The target is a KOW domain-containing protein from Endozoicomonas, or possibly one domain of it.

Target sequence: MNYRDILETLKNASAFDLYRLSCAIDREMDRPEHIVSVQRQIRPGQIIRYFDGSTNREFEARVTKFGRTRLHVEHIEDGRRWRIPYYMVNLGGVDVSVSQHDKNKVITANDLSIGQPIGFYDRENQERSGVVERINQKSVSVRTETGRWRVAYCYLFPLIEGDTFEVAELISAEDNELP

The starting binder is a helical miniprotein of 74 residues.

Starting sequence: MTNEEKKALLERLLKYARRQKKRAKYRVSEDNFDNVIEIMKALGMNPDEEADFGDLVDELIDKVLLLIAKIDSQ

Backbone model:
């Protein structure tokens, strides 16, 4: 497959063509045969490269376990553990370099809670992080160590690390009985 | 908790779950996976820890919407 030629073709495709292609791609990616195919080409303990679309980056990781739907890996750089879909594994050494940041809206106001950790890009395209303080119509106020920032939604990105929900807040009626 | 407090909590949980759904086609950290599982268990669900993460999150979203609807019907 000539990946570069396909991407050039996609630049000229209509929105409808792109939609139909995405439906077809999703169907093919859902085929469980791909999981078996990837598993047969790698071994536990092997160092692999994979591409994560949410960060638009390639990572080097060691295979720790074959899960039913996800490959368990440990990053070489920081030792952190992840579960990745098998289709993210770059077995063919495909060049995954990207020439520009994708500004597609990933986060909307409905995705956010006040107090949530959030990432954003500043005017110099540097990654920064903070805590959601206010959710406005066209922007989000983010508190950082250096002050408050007003950030348009298109510059937000999810912080995978630290985005949690406290389980202790979930209390059954029986656990809430008072004397 | 009052019904208003329960609903506000469930609405925050719904937003959290929808964020996890967007991550389901990408990588998921072990901490994020474990947190979703623990939430589901706390809601009385029985999650299959070998199921697809996206499917698990869909189940969580459905459960939270049901709980919100029950409060709204009272």

The site combines strands and loops bearing aromatic residues and arginines (Y50, F59, R70, W82, R83) with an acidic stretch that includes the hydrophobic F165 and L170. The binder lays its first two helices against that stretch, and the loop between them along the strands. All structures and binding changes here are computed, and none is confirmed by measurement.

Each mutant is built on the working design, the best so far, and compared with it.

## Mutant 1: Q20R/D58N

With Q20R/D58N, predicted binding holds steady. In the first helix, binder Q20 hydrogen-bonds to target D163, and arginine adds a salt bridge. Binder R23 loses its own bridge to D163, however, so one arginine may simply replace another. Position 58 makes no lasting contact either way. Neither change is kept.

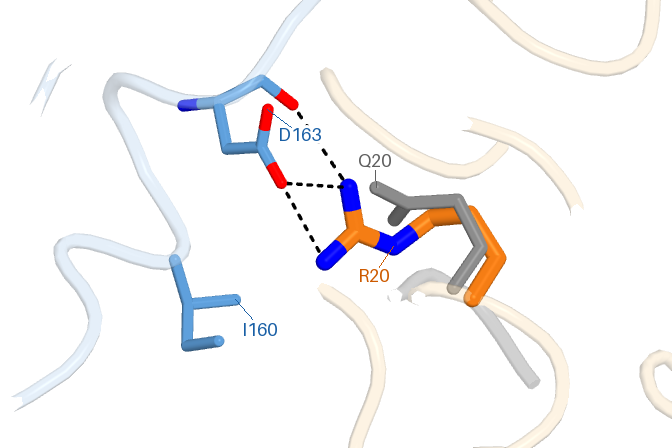
Q20R near target I160 and D163, with the old side chain gray, the new one orange and target residues blue. The close-ups each come from a single predicted structure, whose polar contacts are dashed; a bond that most other predictions lack is treated as absent in the text.

## Mutant 2: R19K/S29D

R19K/S29D is also predicted to be neutral. Lysine at binder position 19 keeps the salt bridge to target D163 but gives up arginine's hydrogen bonds to D111 and Q116. In the loop, the new aspartate still rests on target W82 and pairs with R80. Gain and loss may cancel, and the pair is dropped.

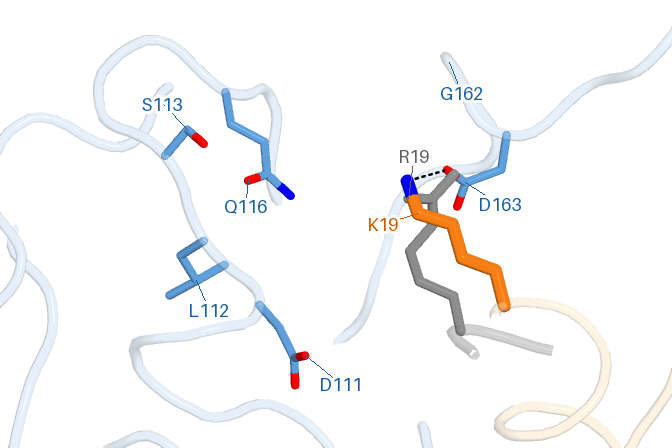
R19K among target D111, Q116 and D163.

## Mutant 3: A42K

Introducing A42K leaves the computed affinity essentially unchanged. Binder A42, in the second helix, touches target L170, and the longer lysine also reaches V167. Its charge finds no partner, and the extra contact brings no evident benefit. Alanine stays.

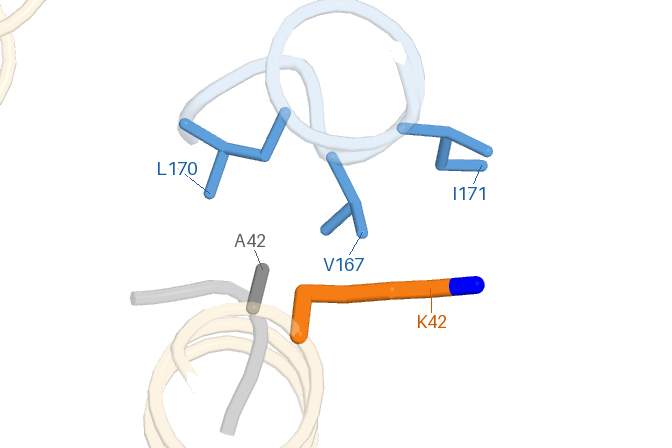
A42K beside target V167, L170 and I171.

## Mutant 4: R18K

The R18K mutant is expected to bind about as well as the working design. Neither residue makes sustained contact with the target from this spot in the first helix, and the charge is conserved. The change is set aside.

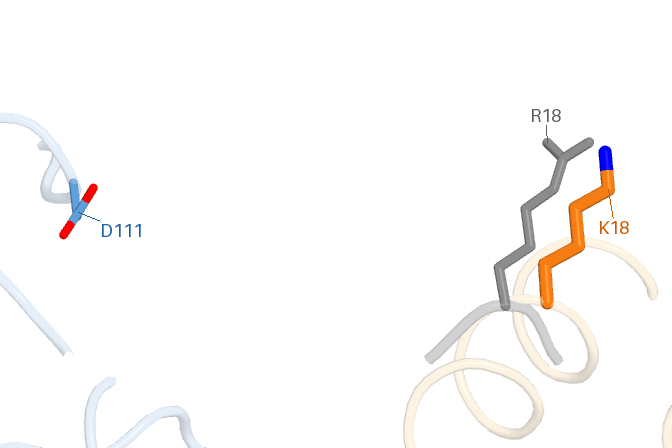
R18K with target D111.

## Mutant 5: R27L/F33R

R27L/F33R seems, in the prediction, to hurt binding badly. Binder R27 lies against target Y50, F59 and W82 and pairs with D52, while binder F33 rests on target R83. Leucine cannot form the salt bridge, and arginine at 33 would put like charges together. The mutant has no reliable modelled pose, and the blame cannot be divided between the changes. Both are discarded.

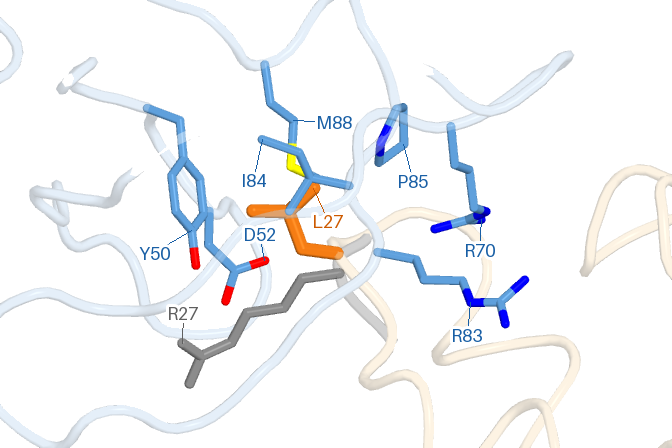
R27L, overlaid on the earlier design's pose, near target Y50, D52 and I84.

## Mutant 6: R12E/E50L

With R12E/E50L, predicted binding weakens. Binder R12 leans on target F165 and pairs with E169, whereas glutamate only hydrogen-bonds to S113. Binder E50, in the loop after the second helix, links to target K65 and R68, and leucine loses both links. Binder D48 also lets go of target R68. The lost charge pairs plausibly explain the decline, though either change could be responsible. Neither is kept.

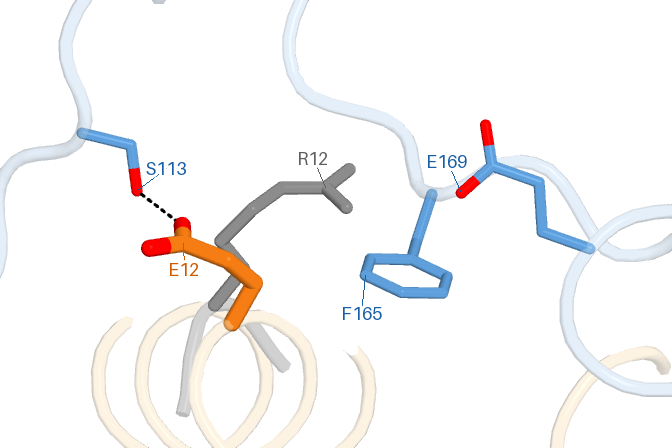
R12E with target S113, F165 and E169.

## Mutant 7: E30L

Predicted binding suffers severely with E30L. At the start of the second helix, binder E30 lies against target R81 and R83, makes a backbone hydrogen bond with the former and a salt bridge with the latter. With leucine, the binder can no longer be placed with confidence. This suggests that an acid between these arginines helps anchor the complex, and E30 stays.

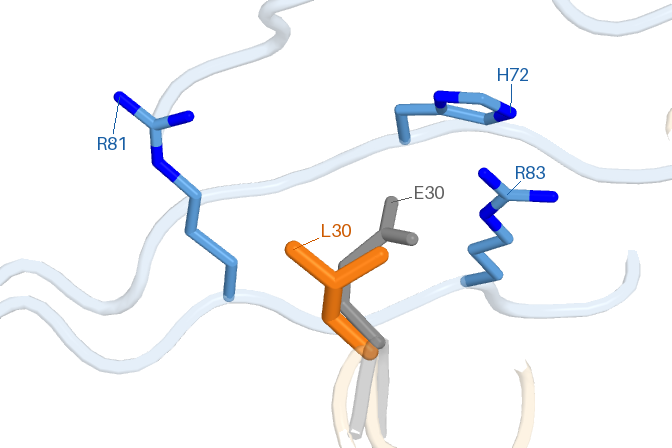
E30L beside target H72, R81 and R83.

## Mutant 8: R27K

R27K comes out as a neutral change in the prediction. Lysine lies against the same target residues as arginine (Y50, D52, F59 and W82), with a hydrogen bond from its backbone to D52 in place of the salt bridge. That bridge therefore looks dispensable. The working design keeps R27.

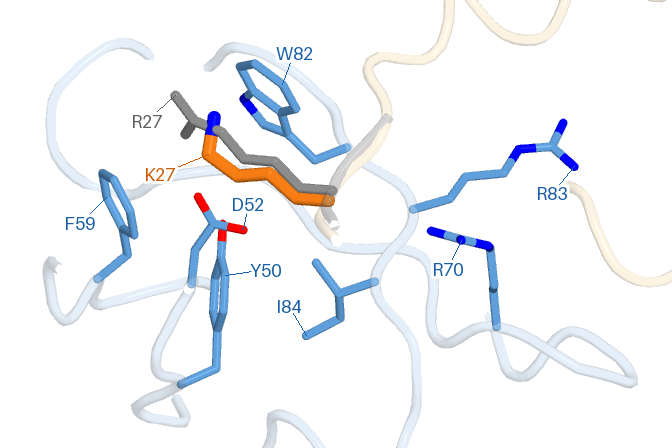
R27K among target Y50, D52, F59 and W82.

## Mutant 9: F33H/L43I

Introducing F33H/L43I has little effect on computed affinity. Histidine keeps a flat ring against target R83 and adds a hydrogen bond to it. Isoleucine, further along the second helix, touches target L170 as leucine does. Each preserves the character of the old contact, and neither is carried forward.

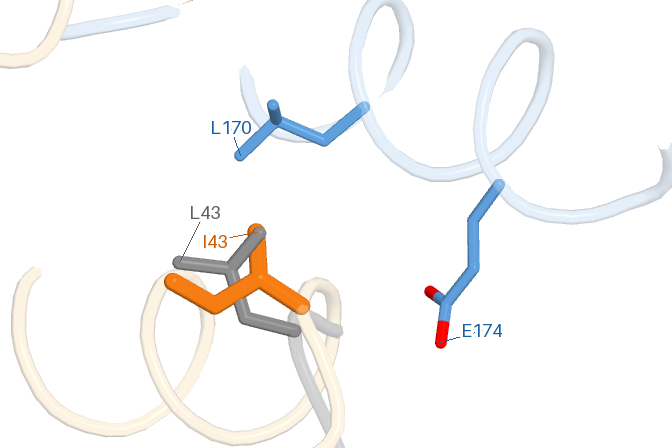
L43I near target L170 and E174, with the old binder overlaid on the new pose.

## Mutant 10: F33W

The F33W mutant is expected to bind more tightly than the working design. Phenylalanine touches only target R83, while tryptophan reaches R70 as well. Its broad, electron-rich ring suits arginine side chains, a likely source of the gain. Elsewhere, binder L9 and L10 pick up contacts with target L170 and L178. F33W joins the working design.

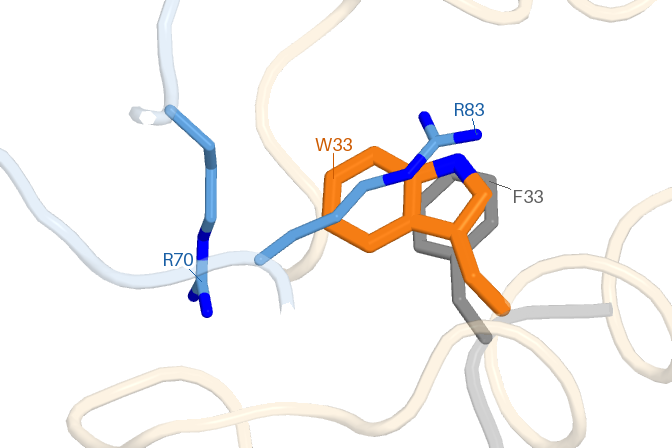
F33W with target R70 and R83.

## Mutant 11: W33E

W33E appears to damage predicted binding heavily. Glutamate forms a salt bridge with target R83 but loses R70, and binder E50 loosens its hold on target R68. Opposite charge alone is evidently not enough. Since phenylalanine, histidine and tryptophan are all accommodated, an aromatic face is probably what counts here. W33 stays.

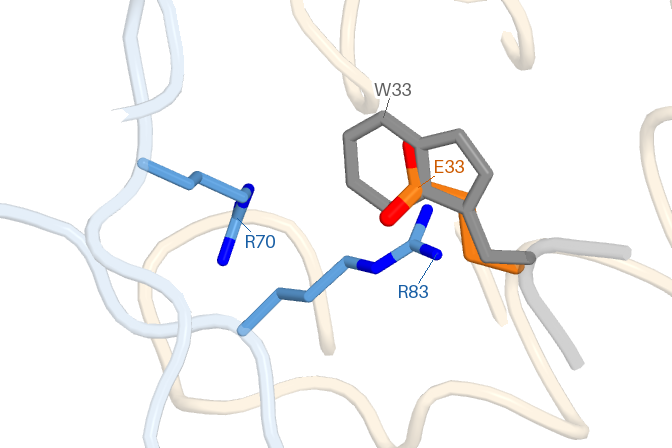
W33E with target R70 and R83.

## Mutant 12: A24Y

With A24Y, modelled binding declines. This residue ends the binder's first helix and hydrogen-bonds through its backbone to target R70. Tyrosine keeps that bond, but its ring gains no contact. Binder K25 picks up target D26 while binder L67 loses target L178, and these shifts do not clearly explain the result. Alanine is retained.

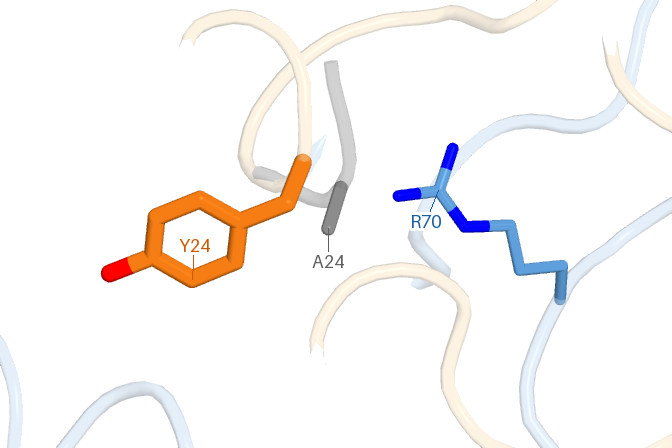
A24Y beside target R70.

## Mutant 13: D31G

Predicted binding improves with D31G. Binder D31, early in the second helix, has no lasting target contact, and glycine just grazes target E124, N125 and Q126. Removing an acidic side chain may let the binder approach this acidic patch more closely. Consistent with that, binder R23 gains a salt bridge to target E127. D31G is carried forward alongside F33W.

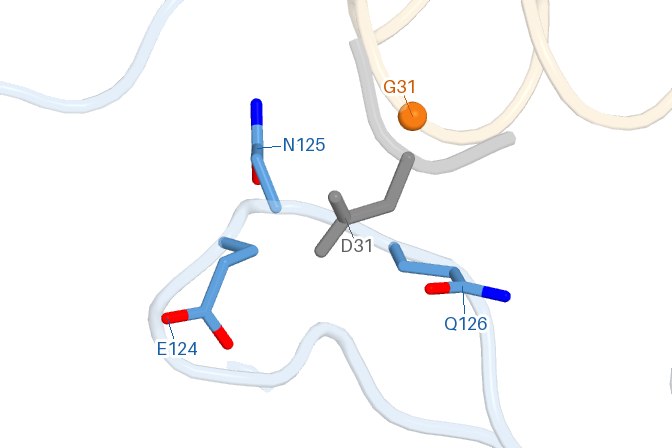
D31G near target E124, N125 and Q126.

## Mutant 14: S29T

S29T is a predicted setback. In the working design, binder S29 now sits against target W82, Y121 and N125, hydrogen-bonding to the backbone of N125. Threonine keeps the bond but loses Y121. Its branched side chain may fit this spot poorly, although the unbranched aspartate was tolerated earlier in a double mutant. Serine stays.

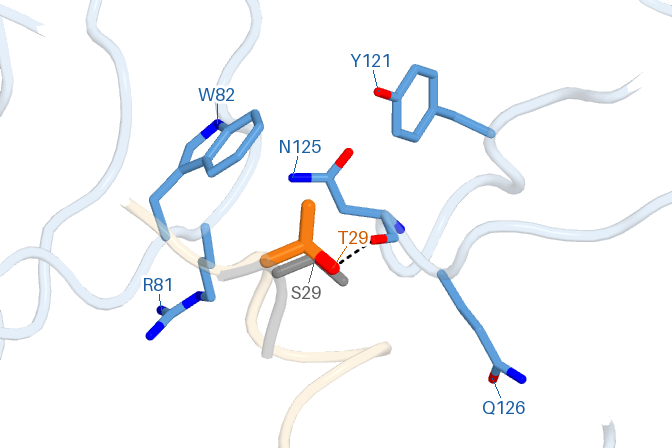
S29T among target W82, Y121 and N125.

## Mutant 15: E50Q

Introducing E50Q leaves the expected affinity about where it was. Glutamine gives up the salt bridge to target K65 but preserves the hydrogen bonds and packing with R68. The charge thus seems unnecessary, and the R68 contacts, which leucine lost in mutant 6, may matter more. The change is not adopted.

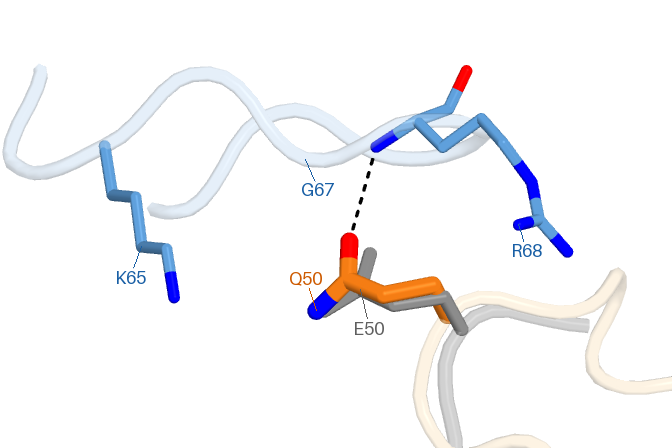
E50Q with target K65, G67 and R68.

## Mutant 16: R27N/E38V

The R27N/E38V mutant is predicted to bind about as well as the working design. Asparagine loses target F59 and the salt bridge to D52, but still touches D52 and W82 and hydrogen-bonds to Y50. Valine adds a contact from the second helix to target V167, where glutamate had none. The effects may be small or offsetting, and neither change is kept.

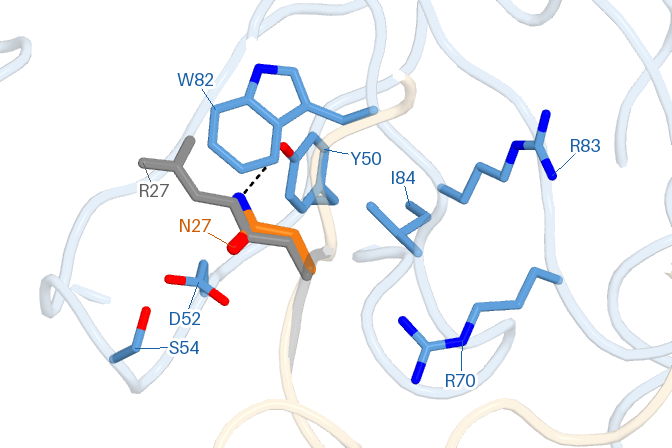
R27N among target Y50, D52 and W82.

## Mutant 17: R27Y

R27Y seems not to matter for predicted binding. Tyrosine keeps the backbone hydrogen bond to target D52 and the contacts with F59 and W82, and adds Y50 and T55, without any salt bridge. This pocket apparently accepts quite different side chains that have a polar group. R27 remains.

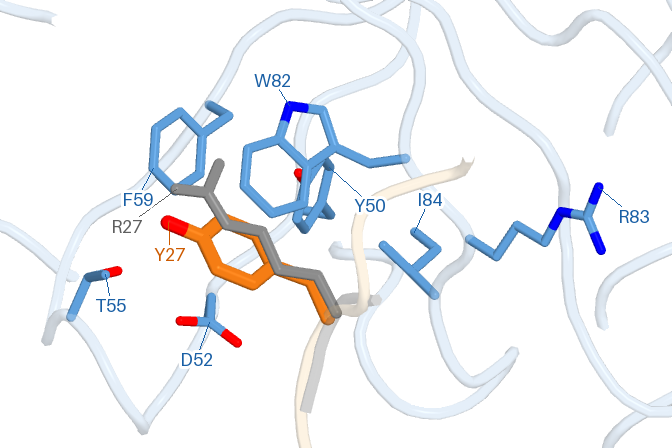
R27Y among target Y50, D52, T55, F59 and W82.

## Mutant 18: R23K/D34R

With R23K/D34R, predicted binding improves. Lysine at binder position 23 preserves the salt bridge to target E127. In the second helix, D34R trades a salt bridge with target R83 for a nearby like charge, which would normally be unfavorable. Binder G31 and E50 gain backbone hydrogen bonds to target E124 and T69, but the first also appears in mutants that do not improve. The contacts leave the gain largely unexplained, and neither change can be credited alone. Both are kept.

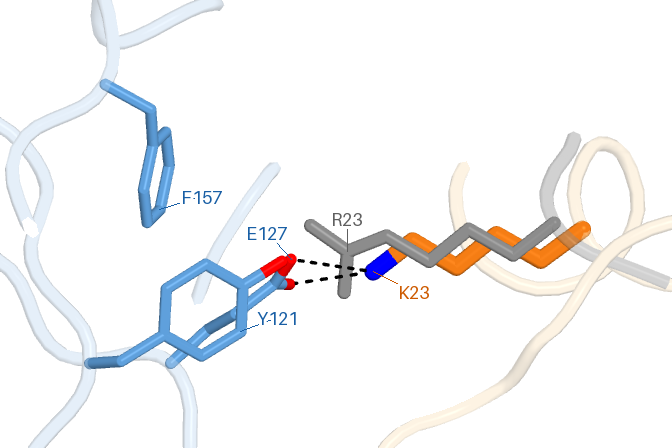
R23K with target Y121, E127 and F157.

## The final design

The best design carries R23K/D31G/F33W/D34R. It is predicted to bind far better than the starting binder, and its interface is modelled with confidence.

Final sequence: MTNEEKKALLERLLKYARRQKKKAKYRVSEGNWRNVIEIMKALGMNPDEEADFGDLVDELIDKVLLLIAKIDSQ

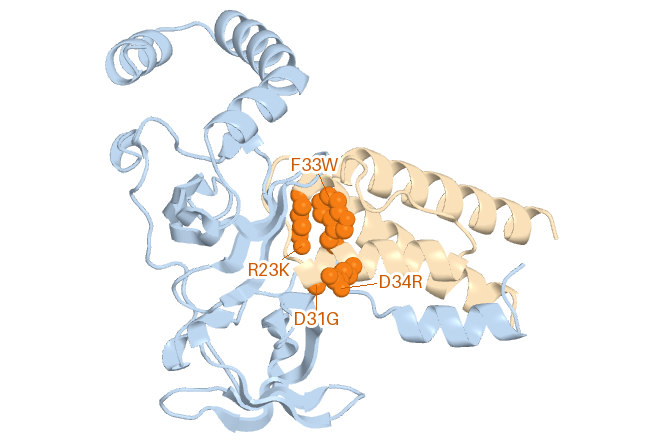
The whole final complex, with the target pale blue, the binder pale orange and side chains that differ from the start as orange spheres.

## What this target wants

The predictions point most strongly to the start of the binder's second helix. They favor glutamate at 30 against target R81 and R83, glycine at 31 near target E124, and an aromatic ring at 33, ideally tryptophan spanning target R70 and R83. They also favor serine at 29, alanine at 24, and K23 together with R34.

Binder L9, L13, Y16 and I39 cover the hydrophobic patch at target F165 and L170, and Y26 lies against target G53, S54 and M88. These were never varied, so their importance is inferred from the models alone. Position 27 accepts arginine, lysine or tyrosine, and position 50 either glutamate or glutamine.

The predictions argue against leucine at 30, glutamate at 33, tyrosine at 24 and threonine at 29, and against the pairs R27L/F33R and R12E/E50L. Salt bridges have to be judged by position: the one at 30 appears important, those at 27 and 50 appear dispensable, and one at 33 does not make up for the loss of the ring.